# Minibinder mutations against a Streptomyces ricin B lectin domain-containing protein

Target: MAAVVAAAVFPTVTASPAAAQDSFKIKAFGRCVEVKDGSRQDGAPIQLYRCLDWDSQRFTFEDVGNGTVRIKTFAGKCLEVQDGSLLDGAPIVQGPCHDWRVDQEFAIVDLGNGEVGIENAGTLLWWTVEGRGIPAPIVQDPLDFHPGRFTLEY

Starting design: MTREERLENLKAVKAMPLDELAAFVEEMYELFQKYKGWRDEYPPGSPEHDIADTYNHWHFVSYNEYEQRTA

Folding the sequences together gives this model.
């Protein structure tokens, strides 16, 4: 059984475009990640919903320069783990961007077949889609659970 | 800081007895604050950026582990 550490070390994010980058949708199961209800408030969670042509379903990367990115929302906020939680199942939410918030940094890991996993650099937990409903929350869970497999559509 | 180093930090913090952890959180907060501006001021890969990055992570994991155990 391969160690989680070995699997997560090798695939890395290929280039994010520089500043003034095009936005993209983050997709799974034919659905799109969105900031819930188009909220511009701190603490608003992200969730998987029907793909619509809404700004709240578009994100950009900001390169941190260390193999990770910040993920910016349409509201100009950064995705992070709710309350900095180290726990399995904690929701991914938006909050004010701070360059010292390590849980606002994510590794975008190539899983093959055009799909990526998204690992939080602070907690080392992975984005996962919670449940099969519409909407479905995006939360963090260990790699030995099936991590969410996402595609990025520019 | 490498992903492997961050994993070791998490393991170390989770293994600390609560009284040691409480003291560690205070110490890591002080070091985090001391080097906080260095992540912006120095380029990634520089020793100064690495120092700030290291104490960012130590403080993040120690503080949040302590909060979880004492909630």
């Amino acid at each position: 059984m391969a160690a989680v550490v070995a699997a997560a070390v090798f695939p890395t994010v290929t280039a994010s475009p520089a500043a003034a980058q095009d936005s993209f949708k983050i997709k799974a199961f034919g659905r799109c990640v969105e900031v819930k209800d188009g909220s511009r408030q701190d603490g608003a969670p992200i969730q998987l919903y029907r793909c619509l042509d809404w700004d709240s379903q578009r994100f950009t990367f900001e390169d941190v320069g260390n193999g990770t990115v910040r993920i910016k929302t349409f509201a100009g906020k950064c995705l992070e783990v709710q309350d900095g939680s180290l726990l399995d199942g904690a929701p991914i939410v938006q909050g004010p961007c701070h360059d010292w918030r390590v849980d606002q940094e994510f590794a975008i890991v190539d899983l093959g077949n055009g799909e990526v996993g998204i690992e939080n650099a602070g907690t080392l937990l992975w984005w996962t889609v919670e449940g099969r409903g519409i909407p479905a929350p995006i939360v963090q869970d260990p790699l030995d659970f099936h991590p969410g497999r996402f595609t990025l559509e520019y | 800081m490498t992903r492997e180093e961050r994993l070791e930090n998490l393991k170390a913090v989770k293994a600390m007895p609560l009284d040691e952890l409480a003291a560690f959180v205070e110490e890591m907060y002080e070091l985090f604050q001391k080097y906080k501006g260095w992540r912006d001021e120095y380029p990634p890969g520089s020793p100064e950026h690495d120092i700030a990055d290291t104490y960012n992570h130590w403080h993040f994991v120690s503080y949040n582990e302590y909060e979880q155990r004492t909630a």

All structures and effects on binding were computed, not measured, and reflect how a structure prediction model judged the interface.

## Helix 3 and the flanking contacts

The first mutant, D50E, performed about as well in silico as the starting design, which remained the current lead. Neither acidic side chain at this helix 3 position made lasting contact with the target, so the extra methylene had no evident partner.

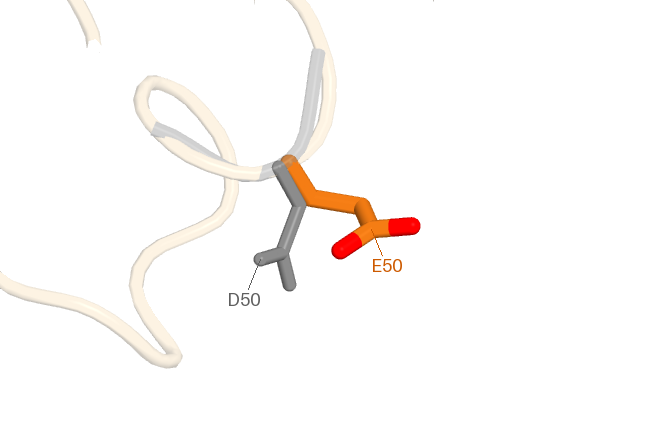
D50E, with no target residue near enough to draw; close-ups show old side chains in gray, new ones in orange and target residues in blue. Here and below, any dashes link polar atoms that lie close in one sampled model; the discussion ignores those that don't recur across predictions.

R3V+R6P+L10I+R39S was predicted to impair binding severely and was discarded. The model could not place it reliably. It gave up the salt bridges from binder R3 to target E119 and from binder R39 to target E105, and proline may also have distorted helix 1, where R6 had hydrogen-bonded to the backbone of target A121.

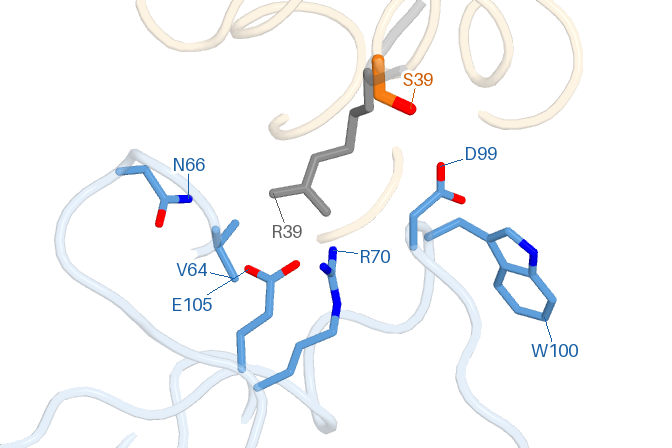
R39S overlaid on the earlier pose, near target R70, D99, W100 and E105.

R3V+L10Y+V61N+N64H also underperformed heavily in silico and was dropped. Its binding mode was uncertain. Valine could not replace the charge of R3, tyrosine added bulk where L10 had met target L124, and histidine may have fitted poorly where N64 had hydrogen-bonded to the backbone of target G84.

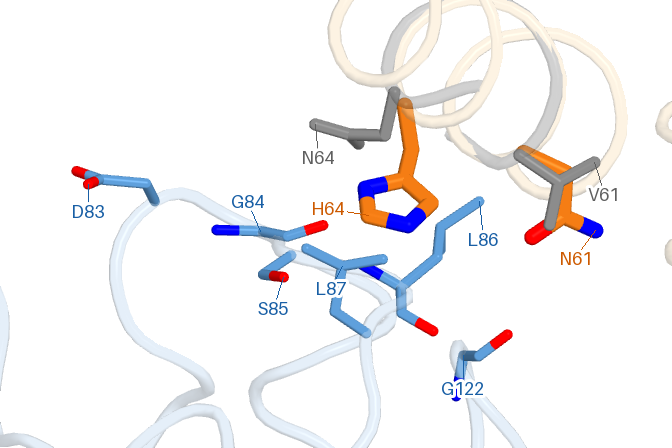
N64H and V61N overlaid on the earlier pose, near target G84, L86 and G122.

For R6Q+R39E+E65D+Q68N, the prediction was greatly impaired binding, and the starting design stayed. No dependable complex emerged. Reversing the charge of binder R39 beside target D99 and E105 was a plausible cause, although the mutant also lost R6 and shortened the side chain that had rested against target L86 and L87.

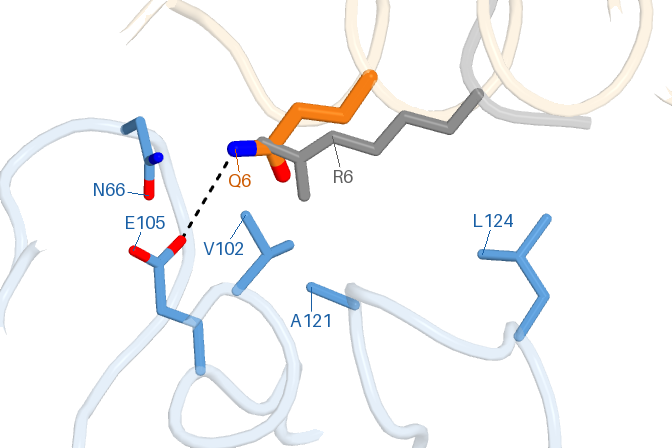
R6Q, with target N66, V102, E105, A121 and L124.

L7K+K11R+E67K+Q68E outperformed the starting design in silico and became the current lead. On helix 3, K67 reached the backbone of target D83 with a hydrogen bond that E67 had not made, while E68 retained contact with target L87. On helix 1, K7 lay against target L124 as leucine had, and R11 stayed clear of the target. Lysine can donate to a backbone carbonyl whereas glutamate cannot, which may explain the gain, though E67K was not tested alone.

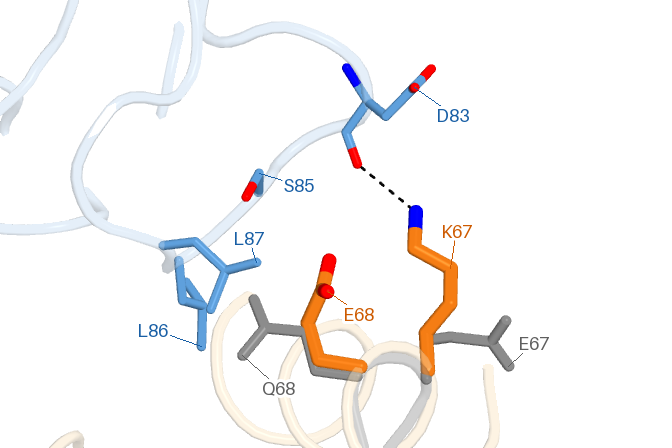
Q68E and E67K, with target D83, S85, L86 and L87.

R3E+F60L+E65N+K67R was predicted to weaken binding sharply and was rejected. The model found no convincing placement. Binder F60 had covered a patch formed by target G84, L86, V102, D103, G122 and T123, which leucine would probably fill less completely. R3E also put a negative charge where a salt bridge to target E119 had been.

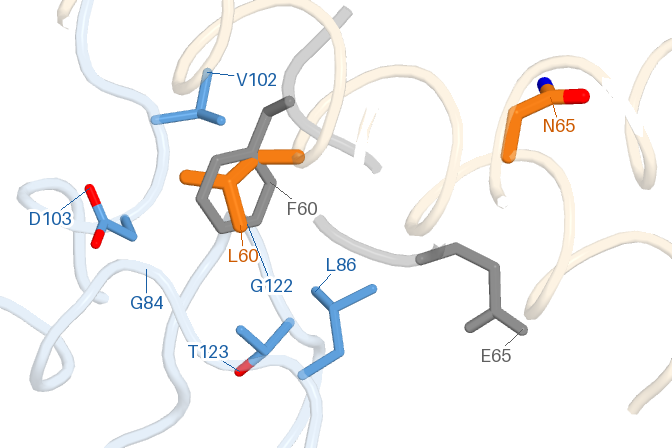
F60L and E65N, with target G84, L86, V102, D103, G122 and T123.

## Helix 1 and the loop near target D99

R3Q+L10M+R39E+E41S fell far below the current lead in silico and was set aside. Binder M10 preserved leucine's contacts with target L86, T123 and L124, and position 41 remained unengaged. However, Q3 offered target E119 a hydrogen bond in place of a salt bridge. E39 touched target D99 but lost both the bond to its backbone and the salt bridge to target E105. The lost charge pairs were the likeliest explanation.

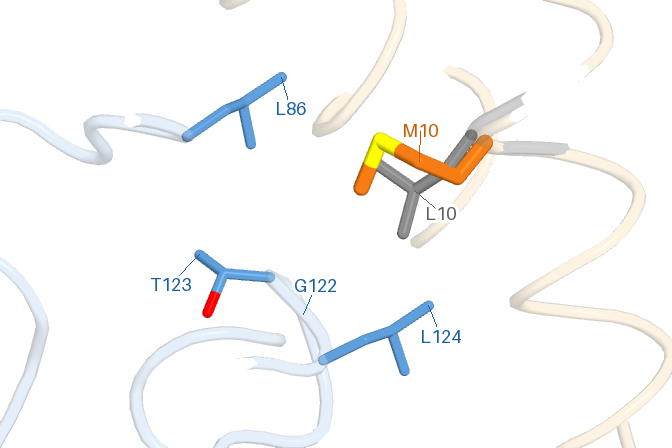
L10M, with target L86, G122, T123 and L124.

With R3L+F32Y+R39K+N56S, predicted binding was again much poorer, and the current lead was kept. The complex could not be modelled with confidence. Lysine conserved the charge of R39, but leucine could not pair with target E119, and binder F32 and N56, both neighbours of target W100, changed at once.

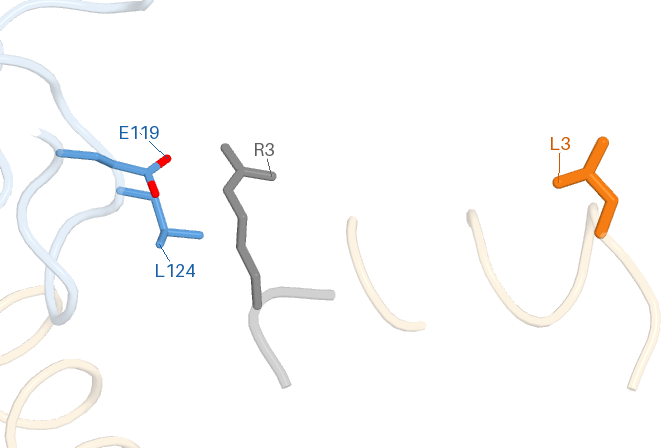
R3L overlaid on the earlier pose, with target E119 and L124.

R3Y+R39Q+N64Q+E68L underperformed by a wide margin in silico and was not retained. Binder Y3 hydrogen-bonded to target E119 and leaned on L124, while Q39 only grazed target D99 and W100, leaving both arginine salt bridges absent. Q64 shifted its hydrogen bond from the backbone of target G84 to that of D83, and L68 kept contact with target L87. These neutral contacts apparently did not make up for the charged ones.

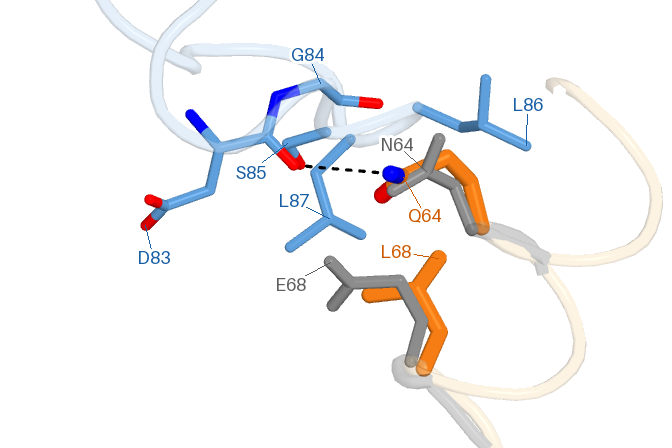
N64Q and E68L, with target D83, G84, S85, L86 and L87.

W38Y left predicted binding essentially unchanged and was not adopted. Neither aromatic side chain at this binder loop position engaged the target consistently.

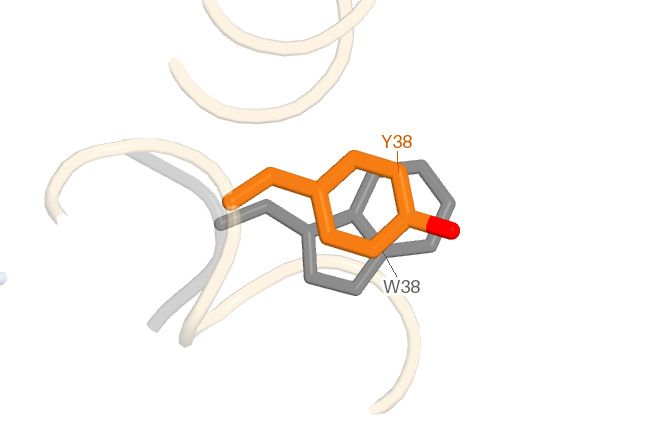
W38Y, with no target residue within drawing range.

N9F+W38Y+T54I+Y63H was predicted to improve binding and took over as the current lead. Binder Y38 brushed target D99, and the other new side chains, like their predecessors, had no persistent target contact. The differences lay elsewhere: binder R39 now rested against target V64, hydrogen-bonded to its backbone and used its own backbone to bond to D99, while binder L10 lost its contacts. The mutations may have reseated the loop indirectly. Because W38Y alone had been neutral, the gain probably required at least one of the others.

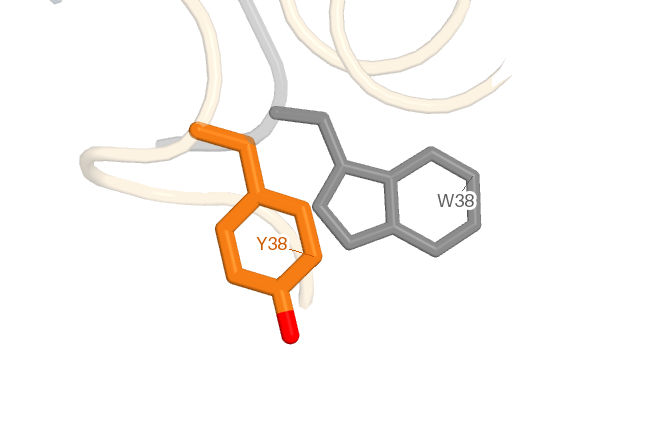
W38Y, shown without target residues because none lay close enough.

## The surfaces around target W100 and L86

R6I+N56L+N64Q+E68H performed far worse in silico than the current lead and was discarded. Binder I6 touched target L124 but lacked arginine's bond to the A121 backbone, and Q64 lost the bond to target G84. In the current lead, E68 hydrogen-bonded to target S85 and the L86 backbone, whereas H68 merely contacted L87. L56 stayed against target W100, but binder F32 and K36 no longer did. Nonpolar contact seemed a poor substitute for the lost hydrogen bonds.

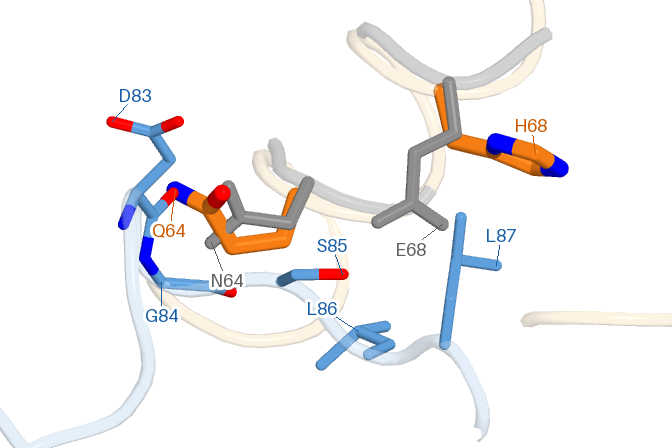
N64Q and E68H, with target D83, G84, S85, L86 and L87.

L31G outperformed the current lead in silico and replaced it. Neither residue at this helix 2 position contacted the target steadily, but binder N56 gained a hydrogen bond to the backbone of target D99. Removing the side chain may have let the helices settle differently. Glycine usually destabilizes helices, and the contacts did not reveal how the change arose.

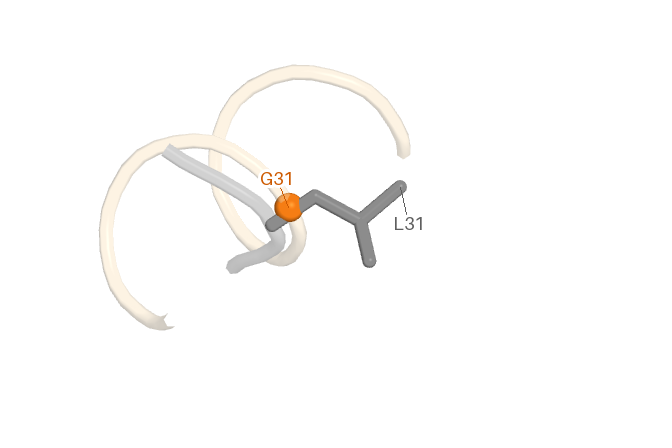
L31G, with no target residue close enough to show.

A large predicted loss of binding followed R3H+F32V+F60Y+K67Y, which was rejected. Its placement was unreliable. Mostly uncharged histidine would poorly replace R3 at target E119, valine offered target W100 less surface, and K67's amine was no longer available to target D83. The hydroxyl of Y60 may also have crowded the patch that F60 had filled.

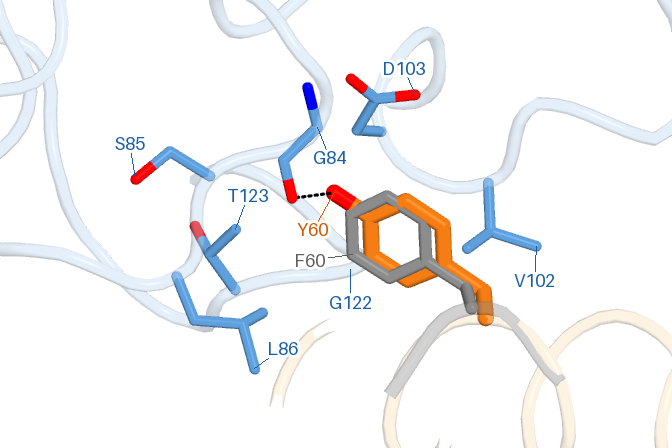
F60Y, with target G84, S85, L86, V102, D103, G122 and T123.

R39H+F60L+E65D+E68W was likewise predicted to impair binding severely, and the current lead stood. The model settled on no credible arrangement. Binder R39, F60 and E68 had each anchored a different part of the interface, so the loss could not be assigned to any one of them.

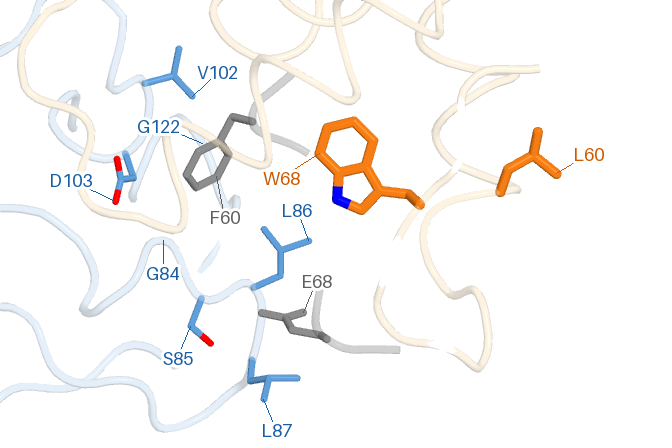
F60L and E68W overlaid on the earlier pose, near target S85, L86, L87 and V102.

## The loop and helix 3

E41Q matched the current lead in silico and was not carried forward. Binder E41 had only skimmed target D99 and glutamine made no regular contact, suggesting that this charge mattered little.

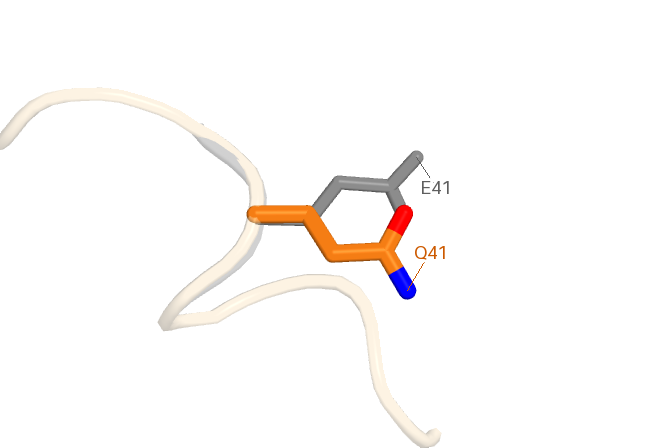
E41Q, with no target residue near enough to appear.

R39K+D40R+N56Y+E68V was predicted to impair binding and was dropped. Binder K39 kept the salt bridge to target E105 but lacked arginine's contacts with V64 and D99. R40 paired with target D99, at the cost of the salt bridge D40 had formed with target R70. Y56 and V68 still touched the target but lost their predecessors' hydrogen bonds, and binder N64 lost its bond to target G84. Charge pairing alone appeared insufficient without the surrounding hydrogen bonds.

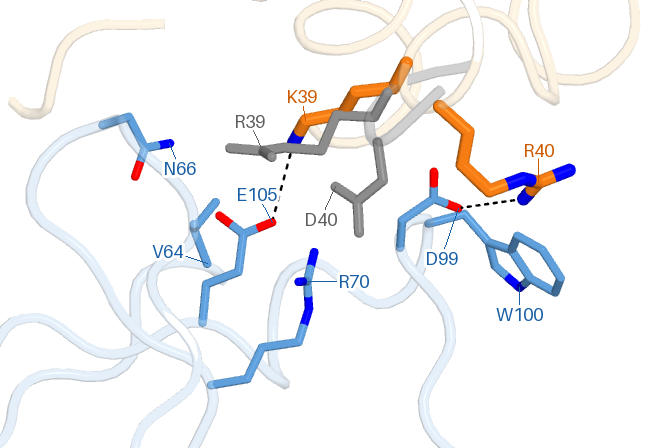
R39K and D40R, with target V64, N66, R70, D99, W100 and E105.

K36D+G37V+D40K+E41K substantially underperformed in silico and was not kept. Binder D36 retained only marginal contact with target W100, and V37 and K41 stayed off the target. K40 barely reached target D99 and lacked the salt bridge to R70, while binder R39 lost its hold on target V64. Replacing a flexible glycine and reversing several charges may have reshaped the loop.

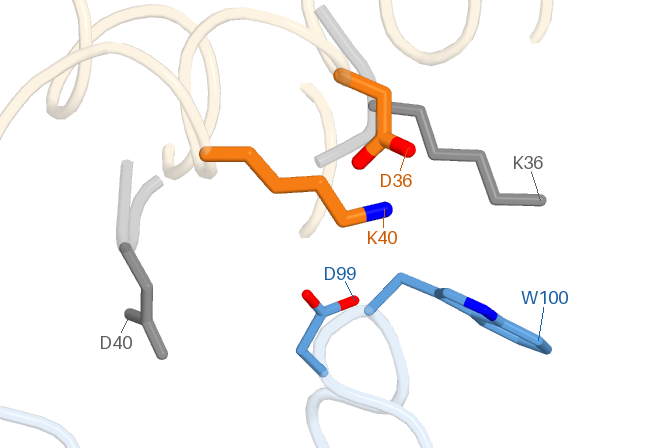
D40K and K36D, with the old binder overlaid on the new pose beside target D99 and W100.

K7R+N56A+F60Q+E68R was predicted to impair binding greatly and was discarded. No trustworthy complex was obtained. Polar glutamine probably suited the patch around target L86 and V102 poorly, alanine could not reproduce N56's bond to target D99, and arginine reversed the charge that had faced target S85.

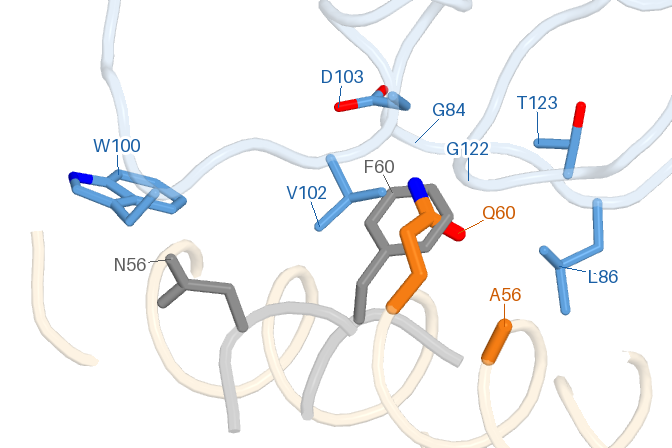
F60Q and N56A, with target G84, L86, W100, V102, D103, G122 and T123.

## The complete interface

The best design carried L7K+N9F+K11R+L31G+W38Y+T54I+Y63H+E67K+Q68E. It far outperformed the starting design in silico, and its interface was modelled with confidence.

Final design: MTREERKEFLRAVKAMPLDELAAFVEEMYEGFQKYKGYRDEYPPGSPEHDIADIYNHWHFVSHNEYKERTA

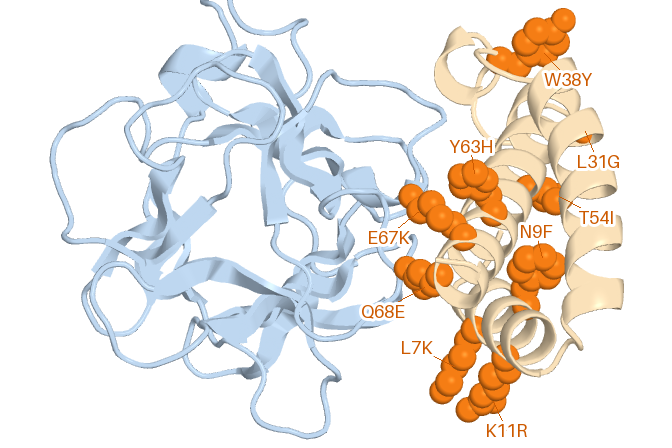
The final complex, with the target in pale blue, the binder in pale orange and side chains differing from the start as orange spheres.

The predictions favored a helix 3 with nonpolar contact at its center and hydrogen bonds around it. Binder F60 covered the patch around target L86, V102 and G122, with H57 beside it on target V102 and A121. The short amides N56 and N64 bonded to the backbones of target D99 and G84. At the helix end, K67 bonded to the backbone of target D83, and E68 to target S85 and L86.

In the loop, the favored pair was arginine at 39, reaching target E105, V64 and D99, and aspartate at 40, paired with target R70. Binder F32 and K36 supplied aromatic and aliphatic surface for target W100. On helix 1, R3 paired with target E119, R6 bonded to the A121 backbone and K7 lay against L124.

The predictions argued against removing the charge at binder position 3 or 39, reversing it at 40, replacing F60, or sacrificing the hydrogen bonds at 56, 64 and 68. These changes were always made in groups, so their individual costs remained inferences. Conservative mutations at 38, 41 and 50 were tolerated, and some predicted gains came from positions with little or no target contact, possibly by seating the existing anchors better.